Q: The target is ribosome-binding factor A from Thermodesulfobacteriota: MHYRHLRVAELIKEALGLILLEDIRDPDLQGLITISEVEVTPDLKRARVYYRVHGEDEEWARAERGFKRARKYIRHLIGEHVFLKYIPEIDFFPDRRPEDLEKFEKVFRDLSYGKDQEDS

The starting antibody Fv, with heavy (HC) and light (LC) chains each numbered sequentially, is: VH: QVQLVQSGAEVKKPGASVKVSCKAFGYTFTDNWIHWVRQAPGQGLEWVGWITPLNGYAKYAQKFQGRVTMTRDTSISTAYMELSRLRSDDTAVYYCARDASSPFSAAMDVWGQGTMVTVSS VL: DIQMTQSPSSVSASVGDRVTIACRASQDIFIKLNWYQQRPGKAPQLLIYAASSLQSGVPSRFSGSGSGTDFTLTINSLQPEDFATYYCQQHTHGLSTFGGGTKLEIK

The two are predicted to dock like this:
């Protein structure tokens, strides 16, 4: 089963994107949150979920609180979105690489201004 | 204290569009989803869609896909629903409702007073 | 889409009676079910969320139960203000649906 845990990680990452966008209503998780990486153990029992928050320190603190509160419910929702016999236990970790975050925000801003937004 | 106040009643001809507004008071507008729900005279509740005010993302019931657009203006704490290509069976009271942000459910804890939209030839 | 079926469509009862209203989901929705009361001419009001949690300010004579596909709303010792229409509602995979409603009338 060399690649099953990598496939499960991709399924979970995709499901989490939809869950955060369409199923989670916790105010602390309503910010712009992206799932940067999901790692699943080879035995398929545990998943480490790395997330990024677009915002200041307060938005990161809110996200941390929201994920702690919603951990079990999010695991349940993953089970509704993916067809797996066994849903891993889920743990959430911030991906707070400050240099990359600053560069990401600049690139994101440049892309937003570079897309056909007309001055009105 | 927390309340949603909607725009007034509208009378439209078939084929026209209508845009209903919903202004929020007494809470941080960007913290909660806004649902739109309609009710034809003598009929039950029908969910139209929701919008996330923080980022403007919206999702619609399949039967309204392609005819409804939900937007908001966060500077005035106001959500909008626009329904196009109106038909007589679009005659209904249109409600906006705040999502309570409850775990495990999308409960609607605060409702606007409703906006009657009448479509007649 | 997940269909919500309410039964009965209407019920007649007297003040002081106990009434039970059922809601069935077309597939497992866990406890993601809410109950609303709508009095004539008024907007709906939330009664119960997450199948069994009582909304703040709602009298304790209202209770909800169920999980999975079968849910009930129970009203103990009916009061005059309880004669209204009741709706269940769910939200799964980004989509909400309401049941068809149950009208509770004075016998």
């Amino acid at each position: 089963m060399h690649y099953r845990h990598l496939r499960v990680a991709e399924l979970i990452k995709e499901a989490l994107g939809l869950i955060l966008l369409e199923d989670i209503r916790d105010p602390d998780l309503q910010g712009l949150i992206t799932i940067s990486e999901v790692e699943v153990t080879p035995d398929l029992k545990r998943a480490r979920v790395y997330y990024r928050v677009h915002g200041e320190d307060e938005e990161w603190a809110r996200a941390e609180r929201g994920f702690k509160r919603a951990r079990k419910y999010i695991r349940h929702l993953i089970g509704e979105h993916v067809f797996l016999k066994y849903i891993p236990e889920i743990d959430f970790f911030p991906d707070r690489r400050p240099e990359d975050l600053e560069k990401f925000e600049k690139v994101f801003r440049d892309l937003s201004y570079g897309k056909d937004q007309e001055d009105s | 204290q927390v309340q949603l106040v909607q725009s007034g009643a509208e009378v439209k001809k078939p084929g026209a569009s209508v845009k209903v507004s919903c202004k929020a008071f007494g809470y941080t507008f960007t913290d909660n989803w806004i649902h739109w729900v309609r009710q034809a005279p003598g009929q039950g509740l029908e969910w139209v869609g929701w919008i996330t005010p923080l980022n403007g993302y919206a999702k619609y019931a399949q039967k309204f896909q392609g005819r409804v657009t939900m937007t908001r203006d966060t500077s005035i704490s106001t959500a909008y629903m626009e329904l196009s290509r109106l038909r007589s069976d679009d005659t209904a009271v249109y409600y906006c409702a705040r999502d309570a942000s409850s775990p495990f459910s999308a409960a609607m804890d605060v409702w606007g007073q409703g906006t009657m939209v009448t479509v007649s030839s | 889409d997940i269909q919500m079926t309410q039964s009965p469509s209407s019920v007649s009862a007297s003040v002081g009676d106990r009434v039970t209203i059922a809601c069935r989901a077309s597939q497992d929705i866990f406890i993601k079910l809410n109950w609303y009361q709508q009095r004539p001419g008024k907007a709906p009001q939330l009664l119960i969320y997450a199948a069994s949690s009582l909304q703040s300010g709602v009298p304790s004579r209202f209770s909800g139960s169920g999980s999975g596909t079968d849910f009930t709303l129970t009203i103990n010792s009916l009061q005059p203000e309880d004669f209204a229409t009741y709706y269940c509602q769910q939200h799964t995979h980004g989509l909400s649906t309401f049941g068809g409603g149950t009208k509770l009338e004075i016998k």

A: Every structure here, and every verdict on whether binding rises, falls or holds, is computed rather than measured.

Q: The first candidate changes HC aspartate 31 to glutamate and LC lysine 32 to tryptophan. The aspartate touches target Pro27 and forms a salt bridge with target Arg62; the lysine does likewise with target Tyr73 and Glu80. Does the pair compromise recognition?

A: Yes, predicted recognition is severely compromised, and no reliable binding arrangement emerges. Tryptophan cannot keep the lysine's salt bridge, which may matter, but neither change is tested alone.

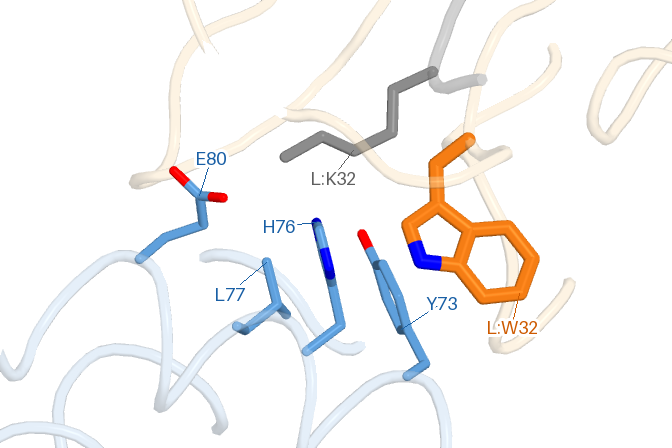
LC lysine 32 to tryptophan near target Tyr73 and Glu80, with the old side chain gray, the new one orange and target residues blue. In every panel, a dashed line is a polar contact in that particular model; the text follows the consensus of the predictions, so the two can differ.

Q: HC Ser101 hydrogen-bonds to the backbone of target Arg25 and rests against target Pro27. Does changing serine 101 to glycine give a stronger or weaker binder than the start?

A: Much stronger, by prediction, so it becomes the current lead. Glycine only grazes the target's Arg25 to Pro27 loop, but neighboring HC Ser102 gains a backbone hydrogen bond to that arginine. Losing the side chain probably lets CDR-H3 settle more comfortably against the loop.

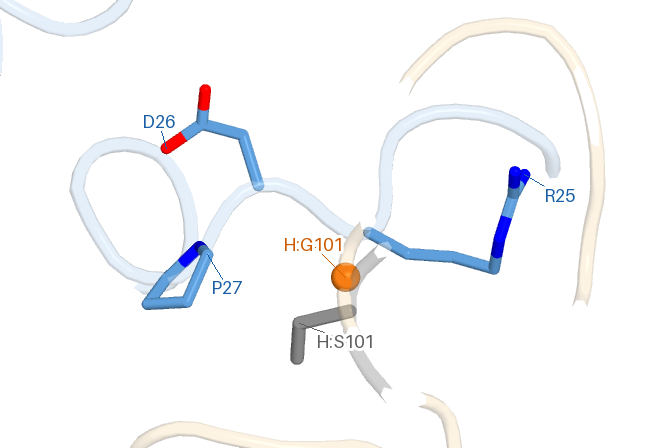
HC serine 101 to glycine beside target Arg25, Asp26 and Pro27.

Q: HC Trp33 lies against target Glu22, Asp23 and Arg25 and hydrogen-bonds to target Gln30. Is binding better with HC tryptophan 33 to arginine plus HC glycine 101 to asparagine?

A: No, it is predicted to be far worse. The new arginine bonds to the backbone of target Leu21 and Ile24 but sits near positively charged target Arg25. The asparagine contacts Arg25, while HC Ser102 and Ala106 let go of it. Charge repulsion, lost aromatic packing and crowding could all contribute.

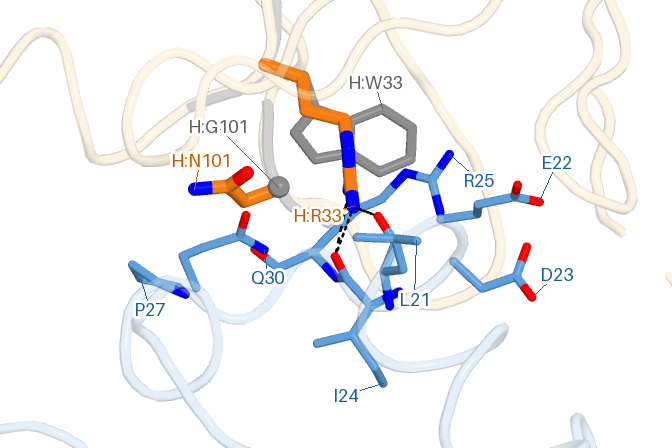
HC tryptophan 33 to arginine and glycine 101 to asparagine near target Leu21, Ile24 and Arg25, with the old binder overlaid on the new pose.

Q: Take that same tryptophan, along with HC Ser105, whose backbone bonds to target Arg25. Does HC tryptophan 33 to methionine with HC serine 105 to glutamate weaken or strengthen binding?

A: It sharply weakens modelled binding. The complex is too uncertain to read contacts from. Losing the broad ring is a plausible cause, though the glutamate may share the blame.

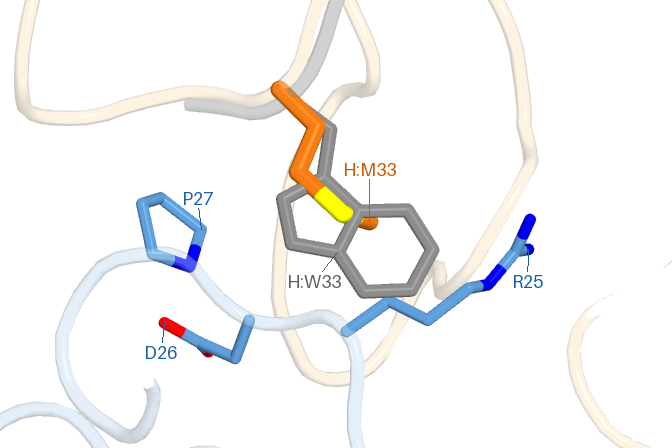
HC tryptophan 33 to methionine with target Arg25, Asp26 and Pro27, the old binder overlaid on the new pose.

Q: I only have budget for variants that improve binding. Does HC aspartate 31 to arginine, replacing the partner of target Pro27 and Arg62, qualify?

A: It doesn't; predicted binding is flat. Arginine leans on both residues, although the salt bridge gives way to two nearby positive charges. Elsewhere, LC His93 gains a hydrogen bond to target Glu80. The added contacts may offset the charge penalty, or the bridge may be worth little.

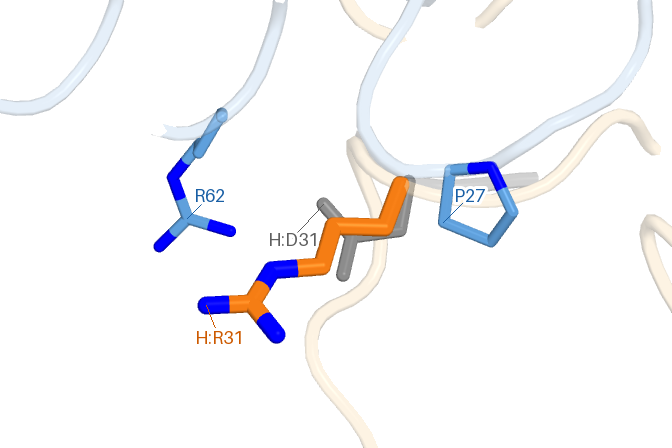
HC aspartate 31 to arginine beside target Pro27 and Arg62.

Q: At that same contact, does HC aspartate 31 to serine make the current lead stickier?

A: No, it is computed to be less sticky. Serine scarcely reaches target Pro27 and Gln30. Since arginine is tolerated, contact with the proline seems to matter more than negative charge.

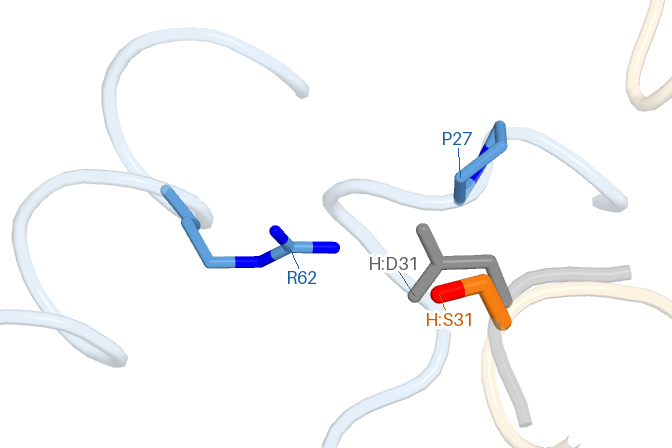
HC aspartate 31 to serine beside target Pro27 and Arg62.

Q: HC Gly101 just brushes target Arg25, Asp26 and Pro27. Does glycine 101 to tyrosine compromise recognition?

A: Yes, predicted recognition suffers greatly, and the antibody cannot be placed with confidence. A large ring probably has no room where CDR-H3 meets this loop.

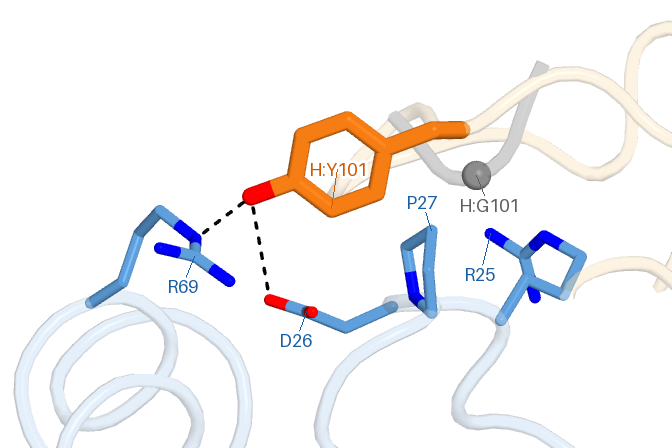
HC glycine 101 to tyrosine with target Arg25, Asp26, Pro27 and Arg69.

Q: In CDR-L1, LC Phe30 sits against target His76. Is the phenylalanine 30 to tyrosine candidate stronger or weaker than the current lead?

A: Stronger in the predictions, and the change is kept alongside HC Gly101. Tyrosine meets the same histidine, so the contacts don't explain the gain. Its hydroxyl may simply suit the polar surface of this target helix.

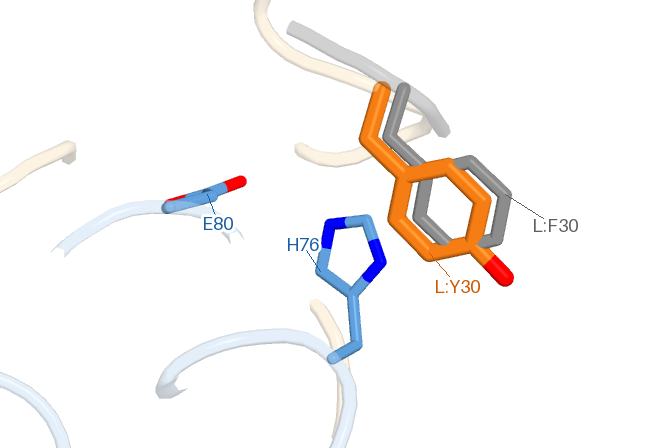
LC phenylalanine 30 to tyrosine near target His76 and Glu80.

Q: In CDR-H2, HC Leu54 touches target Gly31. Does the antibody bind better with leucine 54 to asparagine?

A: No, expected binding is about the same, so leucine stays. Asparagine hydrogen-bonds to the backbone of target Gln30, apparently an even trade for a small nonpolar contact.

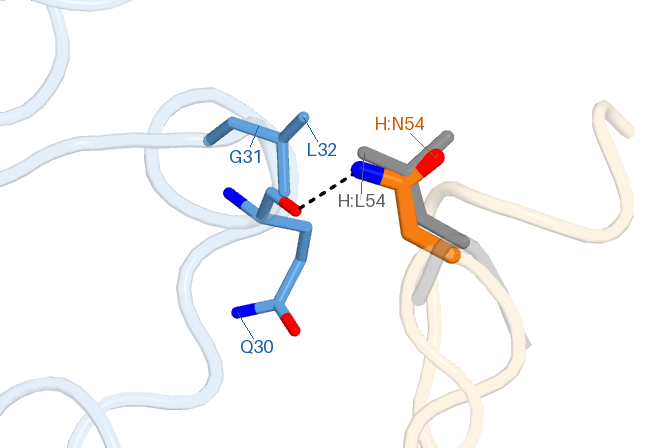
HC leucine 54 to asparagine beside target Gln30, Gly31 and Leu32.

Q: Next door, HC Asn55 makes only glancing contact with target Leu32. Does asparagine 55 to aspartate weaken or strengthen binding?

A: It weakens predicted binding greatly, leaving no dependable pose. So slight an original contact doesn't explain this. The added negative charge might disturb CDR-H2 or be unwelcome near the target's acidic residues.

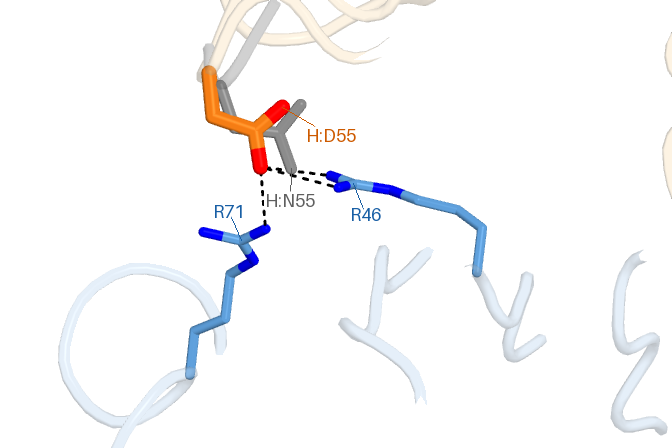
HC asparagine 55 to aspartate with target Arg46 and Arg71, the old binder overlaid on the new pose.

Q: HC Phe104 rests on target Tyr73, and LC Lys32 forms a salt bridge with target Glu80. Does HC phenylalanine 104 to tyrosine plus LC lysine 32 to arginine qualify for my improvements-only budget?

A: It qualifies; computed binding goes up, and both changes join the current lead. HC Tyr104 still rests on target Tyr73 and adds a backbone hydrogen bond to it. LC Arg32 keeps the salt bridge and also bonds to that target tyrosine. The backbone of LC Gly94 switches from target Asp23 to the backbone of target Glu22. Adding polar contacts while preserving ring and charge probably helps, but neither change can be credited alone.

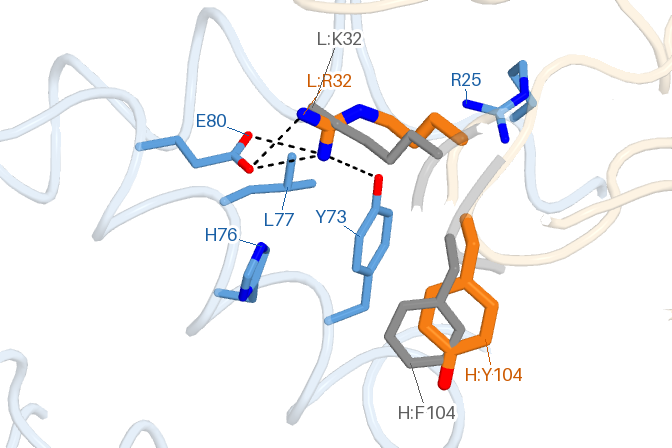
LC lysine 32 to arginine and HC phenylalanine 104 to tyrosine around target Tyr73 and Glu80.

Q: In this background, HC Gly101 still only skims the target's Arg25 loop. Does changing glycine 101 to serine make the antibody stickier?

A: No, less sticky, as modelled. Serine regains its contacts with target Arg25 and Pro27, but the new backbone bonds from HC Tyr104 and LC Gly94 disappear. Even a small side chain here seems to cost more in overall fit than it earns locally.

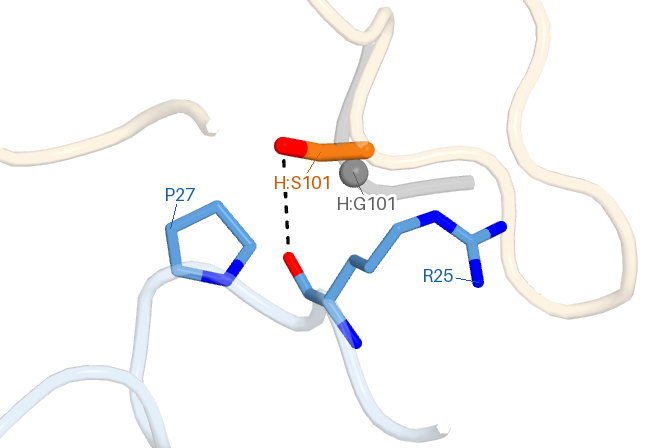
HC glycine 101 to serine beside target Arg25 and Pro27.

Q: HC Thr52, in CDR-H2, hardly contacts target Gln30. Does threonine 52 to asparagine compromise recognition?

A: No, predicted recognition is essentially unaffected, and threonine stays. Asparagine hydrogen-bonds to that glutamine, while bonds from HC Tyr104 to target Tyr73 and LC His91 to target Glu22 are lost. The effects may cancel.

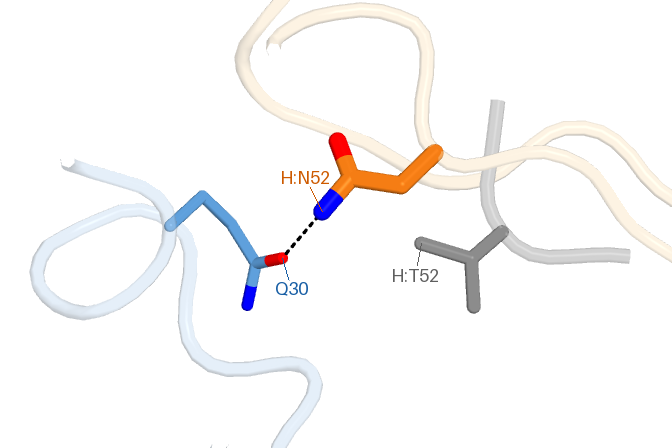
HC threonine 52 to asparagine beside target Gln30.

Q: In CDR-L3, LC His93 nestles against target Glu80 and His81, hydrogen-bonds to that glutamate, and bonds through its backbone to target Asp23. Is the histidine 93 to valine candidate stronger or weaker than the current lead?

A: Weaker, by prediction. Only the backbone bond survives. Valine is probably too short and nonpolar to engage the target helix as histidine does.

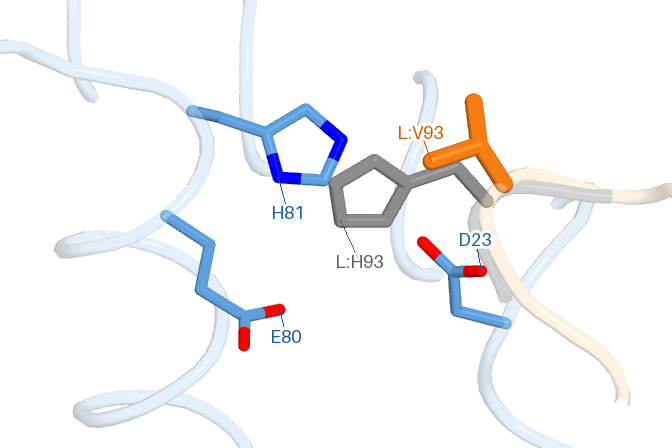
LC histidine 93 to valine near target Asp23, Glu80 and His81.

Q: Which candidate ranks best overall?

A: The one combining HC serine 101 to glycine, HC phenylalanine 104 to tyrosine, LC phenylalanine 30 to tyrosine and LC lysine 32 to arginine. It is predicted to bind far better than the start, with a confidently modelled interface.

Its sequence is: VH: QVQLVQSGAEVKKPGASVKVSCKAFGYTFTDNWIHWVRQAPGQGLEWVGWITPLNGYAKYAQKFQGRVTMTRDTSISTAYMELSRLRSDDTAVYYCARDAGSPYSAAMDVWGQGTMVTVSS VL: DIQMTQSPSSVSASVGDRVTIACRASQDIYIRLNWYQQRPGKAPQLLIYAASSLQSGVPSRFSGSGSGTDFTLTINSLQPEDFATYYCQQHTHGLSTFGGGTKLEIK

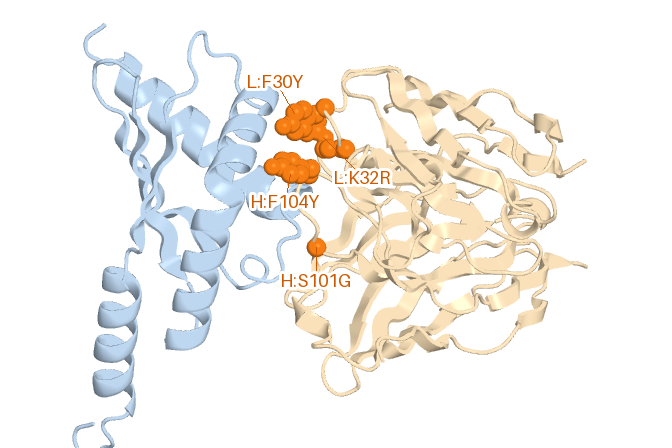
The whole final complex, with the target pale blue, the binder pale orange and side chains that differ from the start as orange spheres.

Q: What does this target want from a binder?

A: The predictions favor a close fit around target Arg25: a salt bridge from HC Asp99, packing from HC Trp33 and Ala106, backbone bonds from HC Ser102 and Ser105, and glycine at HC 101. Target Glu22 is held by aromatic HC Trp33, Trp50 and Tyr57 and positive HC Lys59.

Along the target helix from Tyr73 to His81, they favor tyrosine at LC 30, histidine at LC 93, and HC Tyr104 together with LC Arg32. HC 31 appears to need a side chain that reaches target Pro27, while HC 52 and 54 each tolerate asparagine without gain.

They disfavor adding a side chain at HC 101, serine at HC 31, aspartate at HC 55 and valine at LC 93. Replacing HC Trp33 or putting tryptophan at LC 32 also looks risky, though that evidence comes only from paired changes.